User: An arginine on a strand, beside a helix carrying more arginines, marks this site on a bacterial cytochrome b5 heme-binding domain-containing protein. How do mutations in a 65-residue minibinder fare against it?

Target: MVNKTVMKKSTTEADNQPFQWNILSLRLPRLVEAHPGGQQVLHILTTQTRPLWPQTELEVPMATLSARMGAALRSAHNAGHVVRSLESAERILAAQERGLGLVDRHSGVTRGVRVSRLLVLADDGAERFYRQVERLLRRYGPRVLAVRIYADADALGELLFGTKGRARLLMLNHKEAVSAFLLAMTDP

Starting binder: MSEVEKIYLKVVKEIKANPKIPEEQKEKGIKALEKMRKKSKKMNKEEKEDVYYEIIGVGEGMLYN

Structure prediction before any mutation:
């Protein structure tokens, strides 16, 4: 008699989540899906997760910053595909969403839901910072994915901006940069 | 050439070259992009940056399914 309650709870949580952003329903970029490493990417993103901040139900992928991931971030930066602040990321995402909305209303083309933007987050943010990131993910998901790195803002910023650079958030603002970073999360 | 003009031309070219987009939809999308480009000429730097990313949004909506 107890087993039915447990099954209901499991099914209810999967069916009833008002949560539009869900790691388990991710659609990865086409380049990643077609790549031999794509299944490993999906596995990492869905199994190496923790709550974005202590009281949220929103889990995000966690990753150790590898040399390959660092190289992918530098390449994205050199190509002009890195946005360095939460404020700039919010403005750009809002503008892109307005463009997407025009297509939805005027052309009849169905909007895709694949991940096209990636937030790379330092691990030393205040709770308020992660709450702001969560609002952004809920507003613009499922197209926007976040990955939280086991590194502080100094380590993340120095990678791209030199000595004493700081970055708590980097947004990869181009599908090719997103794909390269995700594939860099895998072992060669 | 301005950054808005550059991205406008790139996105229009990509839309025109895509055989999977019906011609009626191409015409509507390009017309919207042209209107955005023309309005941007009277805008300040920050507003032009918004239009730049709006044009990217149109392109992704039409090209990336």
């Amino acid at each position: 008699m107890v087993n039915k309650t447990v099954m209901k709870k499991s099914t209810t949580e999967a069916d009833n989540q008002p949560f539009q952003w869900n790691i388990l329903s991710l659609r990865l970029p086409r380049l990643v899906e077609a790549h031999p490493g794509g299944q490993q990417v999906l596995h990492i993103l869905t199994t190496q997760t923790r709550p974005l901040w202590p009281q949220t139900e929103l889990e995000v992928p966690m990753a150790t910053l590898s040399a390959r991931m660092g190289a992918a971030l530098r390449s994205a930066h050199n190509a002009g595909h890195v946005v360095r602040s939460l404020e700039s990321a919010e403005r750009i995402l809002a503008a892109q969403e307005r463009g997407l909305g025009l297509v939805d209303r005027h052309s009849g083309v169905t909007r895709g839901v694949r991940v096209s933007r990636l937030l790379v987050l330092a691990d030393d943010g205040a709770e308020r910072f992660y709450r702001q990131v969560e609002r952004l993910l809920r507003r613009y998901g499922p197209r926007v994915l976040a990955v939280r790195i086991y590194a502080d803002a100094d380590a993340l910023g120095e990678l791209l901006f030199g000595t004493k650079g700081r970055a708590r958030l980097l947004m990869l603002n181009h599908k090719e940069a997103v794909s390269a970073f995700l594939l860099a999360m895998t072992d060669p | 050439m301005s950054e808005v003009e550059k991205i406008y031309l790139k996105v229009v070219k990509e839309i025109k070259a895509n055989p999977k987009i019906p011609e009626e939809q191409k015409e509507k999308g390009i017309k919207a992009l042209e209107k955005m480009r023309k309005k941007s000429k009277k805008m300040n730097k920050e507003e032009k940056e918004d239009v730049y990313y709006e044009i990217i949004g149109v392109g992704e909506g039409m090209l990336y399914n």

Advisor: All structures and effects on binding here are computed, reflecting how a structure prediction model judges the interface, and none is measured. That arginine is the target's R117. The binder's third helix lies along the target helix running from R91 to H106, while its second helix reaches the loop beyond. Residues numbered above 65, along with R30, belong to the target. Each variant is compared with the template, the best design so far, which begins as the starting binder.

User: What does K28R + E46R + G57F do?

Advisor: It is predicted to be severely damaging. K28 grazes the target's H106, but R28 finds no lasting partner. R46 gives up E46's salt bridge to R91 and sits near the like-charged R98. F57 pushes a ring against Q96, L100 and R117 where glycine had no side chain, and the binder shifts. Repulsion and crowding could both contribute.

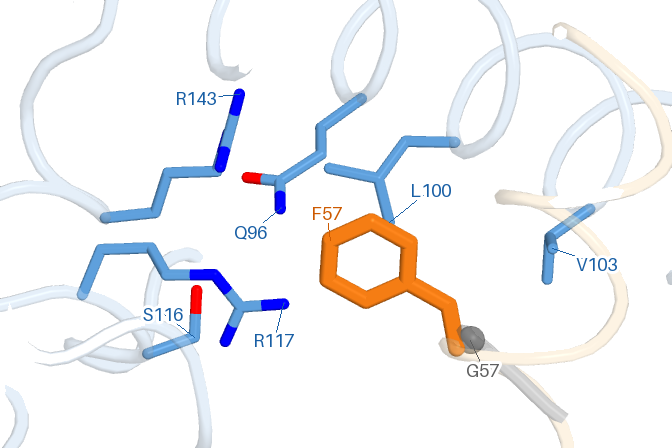
G57F near the target's Q96, L100 and R117, with the old binder laid onto the new pose, the old side chain gray, the new one orange and target residues blue. These views use one predicted model apiece and draw its polar contacts as dashes; the discussion ignores those that don't recur across predictions.

User: And I56V, in the third helix?

Advisor: This is predicted to be tolerated, with essentially no change. Isoleucine and the smaller valine both only brush Q96 and R117, so the missing methyl group probably contributes little. The template keeps I56.

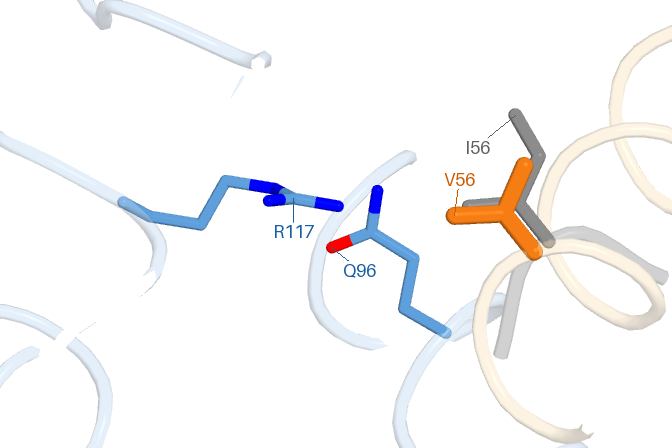
I56V beside the target's Q96 and R117.

User: How about V58I + E60D + M62L?

Advisor: Together they are predicted to be damaging. The partners persist: position 58 rests against G99 and V103, position 60 pairs with R117, and position 62 touches V103. The binder's I56 even settles closer to Q96. The contacts therefore don't explain the setback.

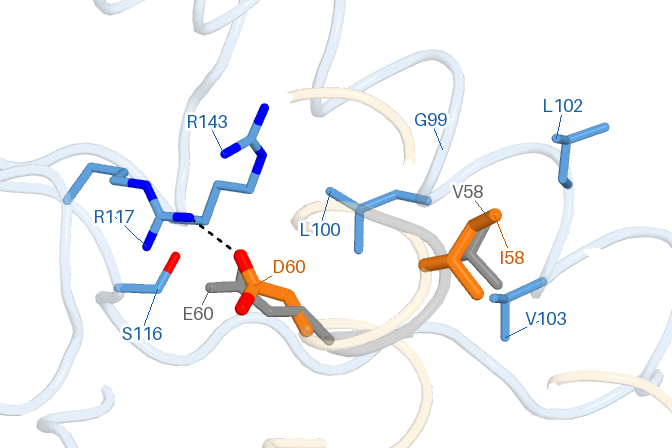
V58I and E60D with the target's G99, V103 and R117.

User: What happens with D50E?

Advisor: The longer acid is predicted to be damaging. D50 forms salt bridges with R91 and R98, whereas E50 keeps the R98 bridge and merely leans on R91. The charge is identical, so the extra methylene seems to misplace the carboxylate for R91.

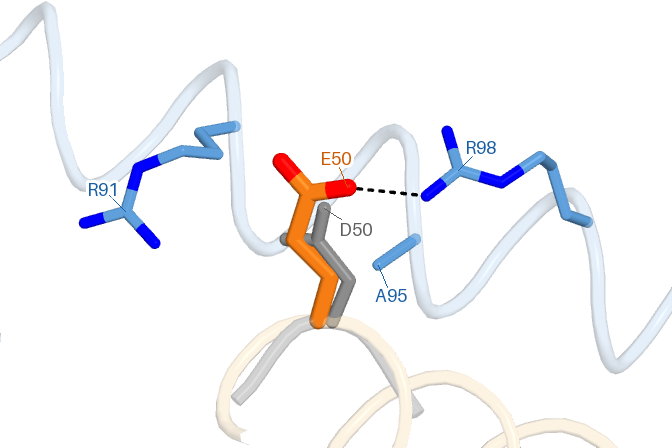
D50E with the target's R91, A95 and R98.

User: What of Q25R + E54Q + G61V?

Advisor: The prediction is that this set is very damaging. Q25 nestles against S107 and V109, while R25 only skims S107. Q54 stays by A95 and R98 and adds G99, but cannot form E54's salt bridge to R98. V61 presses on L100, which glycine hardly reached. The binder's E60 gains a hydrogen bond to S116, but D50 loses its R91 bridge and M62 leaves V103. No single mutation can be blamed.

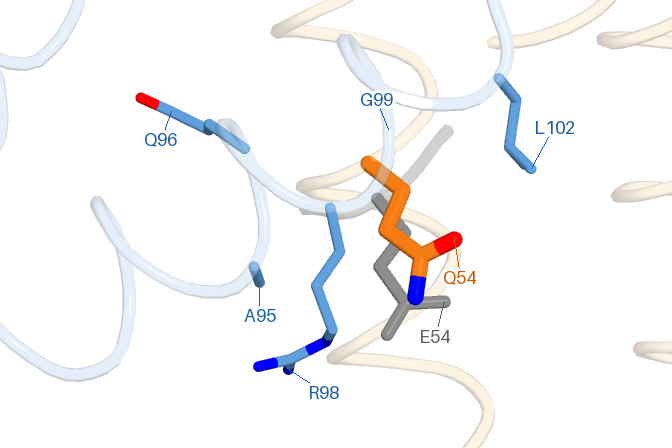
E54Q among the target's A95, R98 and G99.

User: How does Y53Q + G57L + N65E fare?

Advisor: It is predicted to be strongly damaging, despite some attractive contacts. Q53 trades the tyrosine's contact with I92 for A95 and a hydrogen bond to Q96. E65 retains the backbone hydrogen bond to the target's R30 and adds salt bridges to R114 and K175. But L57 lodges against Q96, G99 and L100, the binder moves, and D50's bridge to R91 disappears, as does E54's packing against A95 and R98. Bulk at 57 may be displacing the helix.

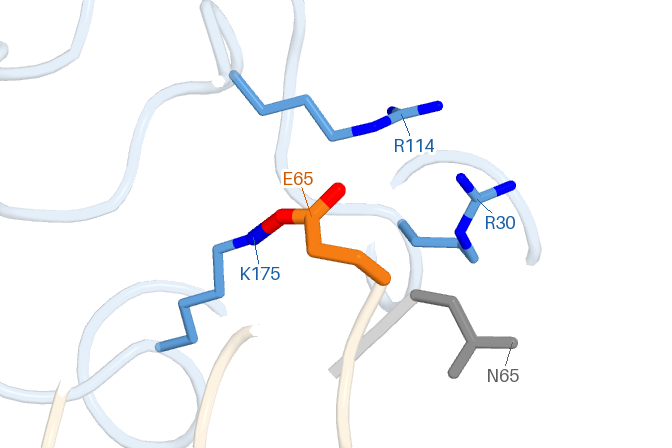
N65E with the target's R30, R114 and K175, the old binder laid onto the new pose.

User: And E46N alone?

Advisor: Asparagine is predicted to be tolerated, making no real difference. The salt bridge and packing with R91 vanish, while the backbone hydrogen bond to it remains. That suggests this particular charge pair is dispensable. The template retains E46.

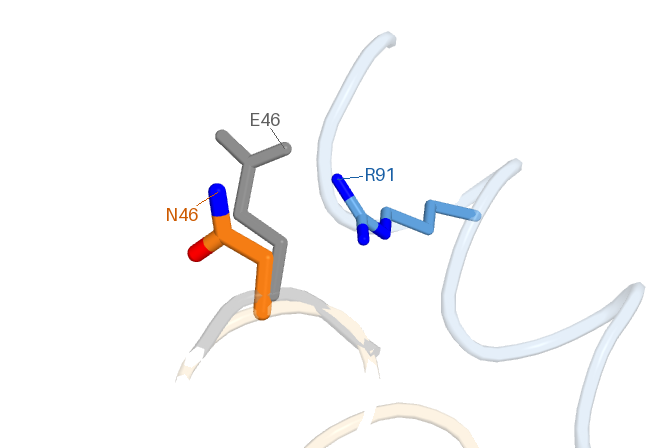
E46N next to the target's R91.

User: What about E46R + E60N + Y64E?

Advisor: This variant is predicted to be damaging. R46 places a positive charge beside R91, and neutral N60 loses the salt bridge to R117. Y64, in the binder's tail, lies against R114 and K175, whereas E64 makes only glancing contacts. A new hydrogen bond from the binder's N65 to the T110 backbone apparently cannot compensate.

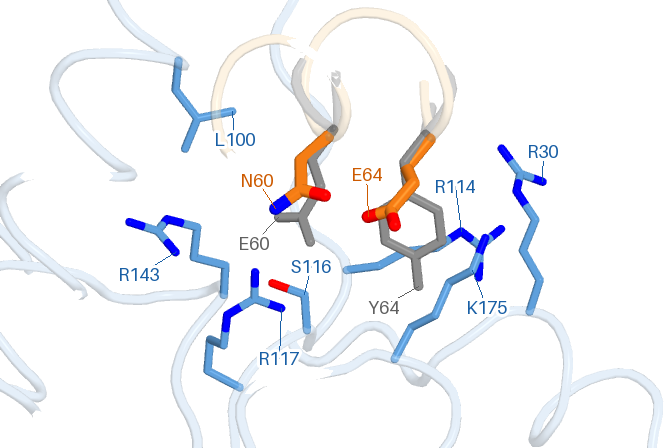
Y64E and E60N near the target's R114, R117 and K175.

User: What does G57I do by itself?

Advisor: It is predicted to be highly damaging, and the binder can no longer be placed reliably. G57 sits just within reach of Q96, G99 and L100. There are no trustworthy new contacts to read, but a branched side chain probably cannot fit where the helices approach so closely.

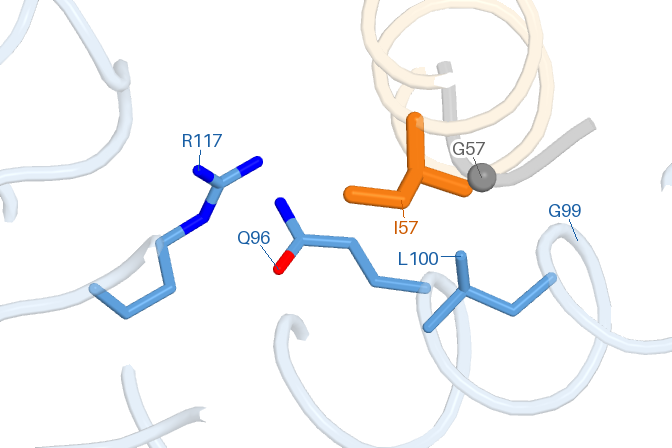
G57I with the target's Q96, G99 and L100.

User: And Q25L + Y53L + E54D?

Advisor: These are predicted to be severely damaging. The binder adopts a different pose, with L25 meeting V103 and H106 instead of S107 and V109. L53 holds no stable contact where tyrosine touched I92, and the shorter D54 lacks the R98 salt bridge, only grazing R91 and A95. Which change drives the move is unclear.

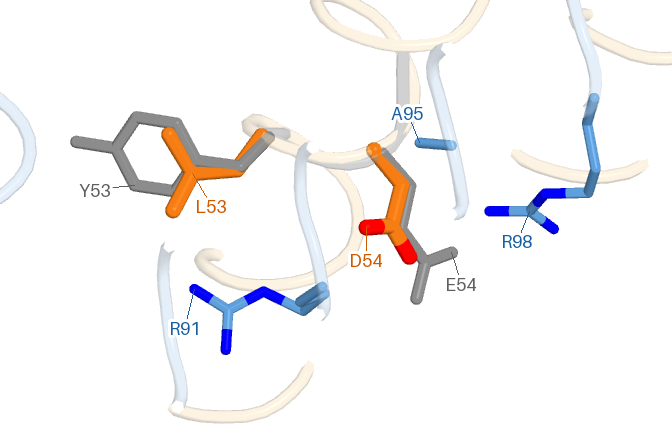
E54D and Y53L near the target's R91, A95 and R98, the old binder laid onto the new pose.

User: How about I56R + G57D + E60Q?

Advisor: The combination is predicted to be very damaging. R56 hydrogen-bonds to N173 but brings like charge near R117, which isoleucine only brushed. D57 forms salt bridges with R117 and R143, while Q60 reduces its R117 bridge to a hydrogen bond. The binder's M62 also loses V103. New polar contacts may not repay the repulsion or the filling of glycine's space.

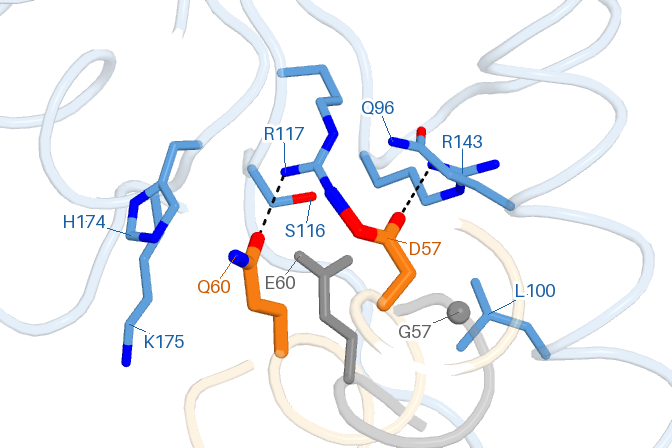
G57D and E60Q with the target's Q96, R117 and R143.

User: What comes of Q25N + I56M + M62K?

Advisor: They are predicted to be strongly damaging. The shorter N25 loses V109 and scarcely reaches S107, while M56 stays as peripheral as isoleucine. K62 still touches V103 but puts a charged group near that nonpolar residue, plausibly a poor match. The binder's N65 also loses its backbone hydrogen bond to the target's R30.

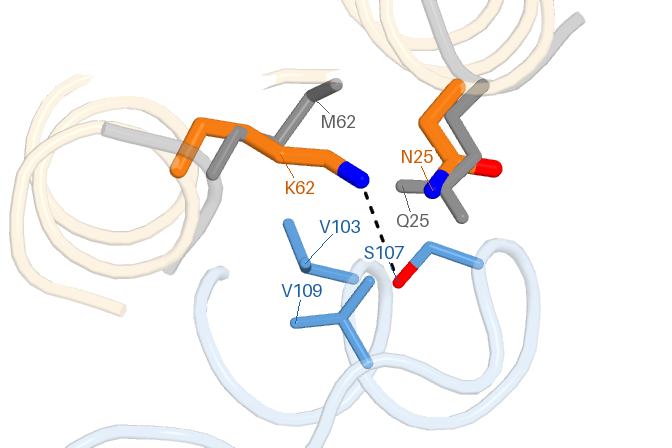
M62K and Q25N beside the target's V103, S107 and V109.

User: And K28V + G57V + N65H?

Advisor: This is predicted to be highly damaging, with no dependable binding pose. The fate of K28's light touch on H106 and N65's bond to the target's R30 cannot be read. Valine branches like isoleucine, so position 57 is a likely suspect, though it isn't isolated here.

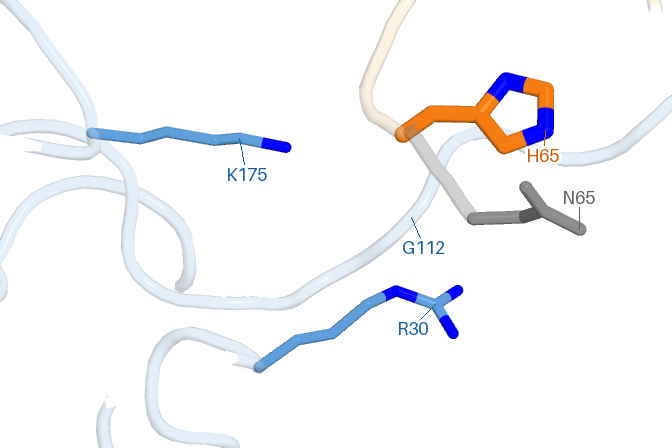
N65H with the target's R30, G112 and K175.

User: What does G57Y do alone?

Advisor: Tyrosine is predicted to be severely damaging. It contacts Q96, L100, R117 and R143 and hydrogen-bonds to R143, far more than glycine offers, but the binder shifts. Every replacement tried at 57, whether aromatic, aliphatic or acidic, appears in a much poorer variant, suggesting that glycine's value lies in letting the helix sit close.

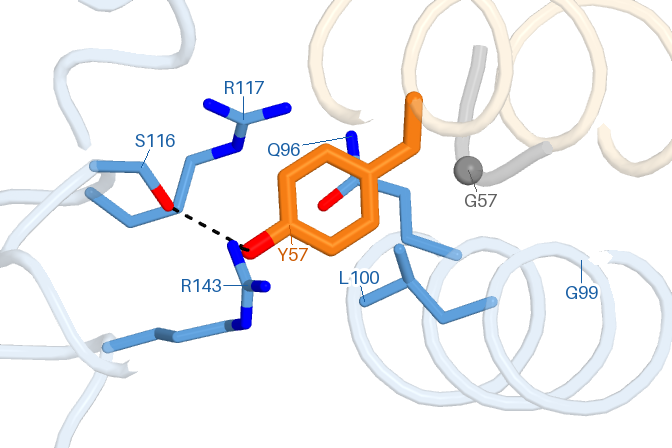
G57Y against the target's Q96, L100, R117 and R143.

User: And G61A, a turn further along?

Advisor: Alanine is predicted to be damaging. Its methyl group meets L100 and V103, which glycine hardly touches. Although alanine generally favors helices, here it may act as a spacer, a reading consistent with the poor variant containing V61.

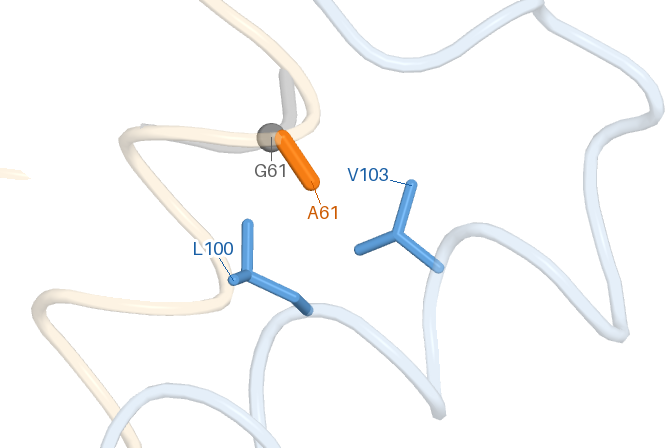
G61A facing the target's L100 and V103.

User: What about Y53E?

Advisor: It is predicted to be advantageous. Glutamate preserves the tyrosine's contact with I92 and adds a hydrogen bond to Q96. A flexible side chain with a nonpolar stem and a polar tip seems to suit these neighbors, and negative charge may help on an arginine-rich surface. This variant becomes the template.

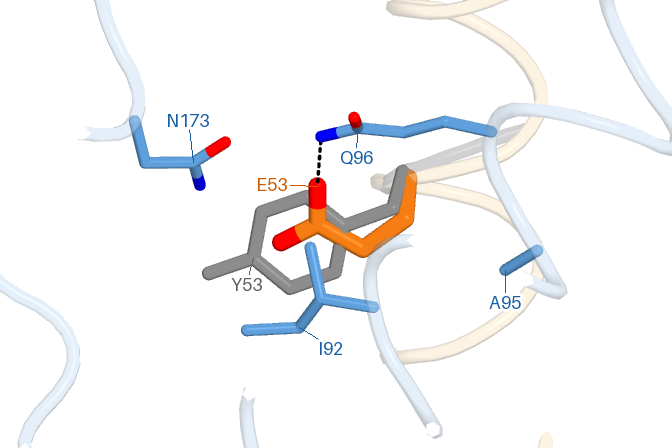
Y53E with the target's I92 and Q96.

User: On that template, what does A32I + E53Q + E54M do?

Advisor: The set is predicted to be advantageous. In the second helix, A32 has no lasting contact, whereas I32 reaches L102 and H106. Q53 keeps the I92 contact and Q96 hydrogen bond, so neither requires a charge. M54 gives up the R98 salt bridge but still lies along A95 and R98. The binder's Q25 moves from S107 to hydrogen-bond with the G108 backbone, and K28 gains S107. Added nonpolar packing is a plausible cause, but the credit cannot be divided. All three mutations enter the template.

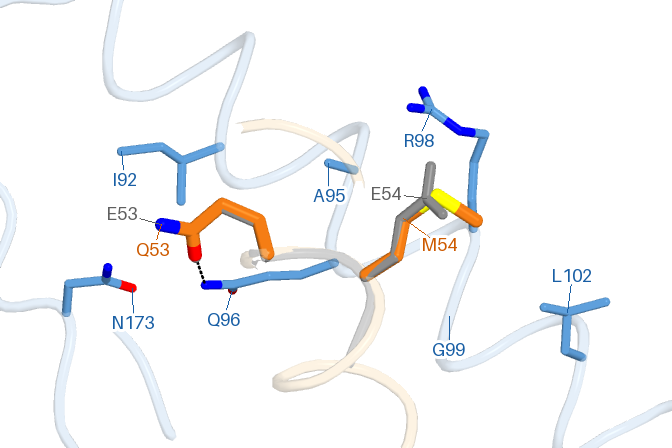
E53Q and E54M with the target's I92, A95, Q96 and R98.

User: And E46R + D50I + M62L?

Advisor: This is predicted to be damaging. E46 and D50 both pair with R91 in the template, but R46 has no stable partner and I50 only skims A95 and R98. L62 keeps V103 while losing methionine's reach to V109. The binder's Q25 and K28 also let go of G108 and S107, so the interface appears to loosen at both ends.

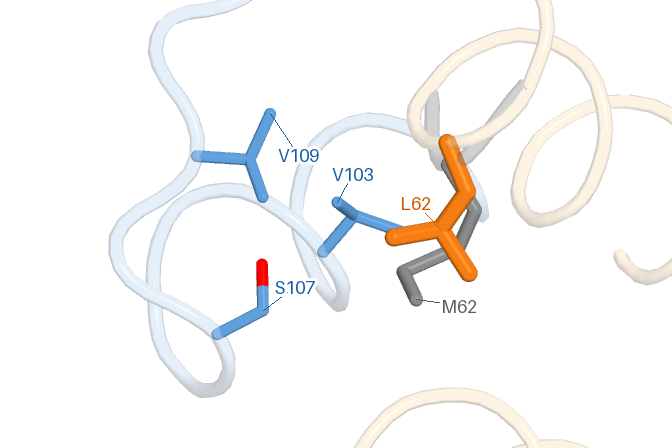
M62L near the target's V103, S107 and V109.

User: Which design comes out best overall?

Advisor: The one carrying A32I + Y53Q + E54M relative to the start. Its interface is modelled with confidence and predicted to be far better than the original.

Final binder: MSEVEKIYLKVVKEIKANPKIPEEQKEKGIKILEKMRKKSKKMNKEEKEDVYQMIIGVGEGMLYN

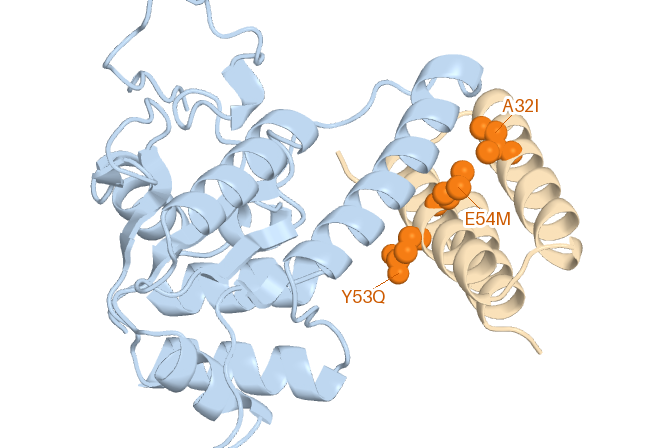
The final complex, with the target pale blue, the binder pale orange and side chains that differ from the start as orange spheres.

User: So what does this target want from a binder?

Advisor: The predictions favor a helix lying close against the target's Q96 to V103 stretch, with glycine at binder positions 57 and 61. Around that core, they favor nonpolar side chains: V58 against G99 and V103, M62 against V103 and V109, M54 along A95 and R98, and I32 against L102 and H106. Position 53 suits glutamine or glutamate, touching I92 while hydrogen-bonding to Q96.

Acids meet the flanking arginines, with the short D50 at R91 and E60 at R117 and R143, while position 46 also accepts a neutral amide. At the edges, Q25 engages the G108 backbone, Y64 lies against R114 and K175, and N65 makes backbone hydrogen bonds to the target's R30 and R114. Apart from 46, 50, 53, 57 and 61, these preferences rest on contacts and combined mutations, so they are less certain.

The predictions disfavor a longer acid at 50, probably arginine at 46 or 56 near the target's own arginines, and above all a side chain at 57, even one that brings new contacts.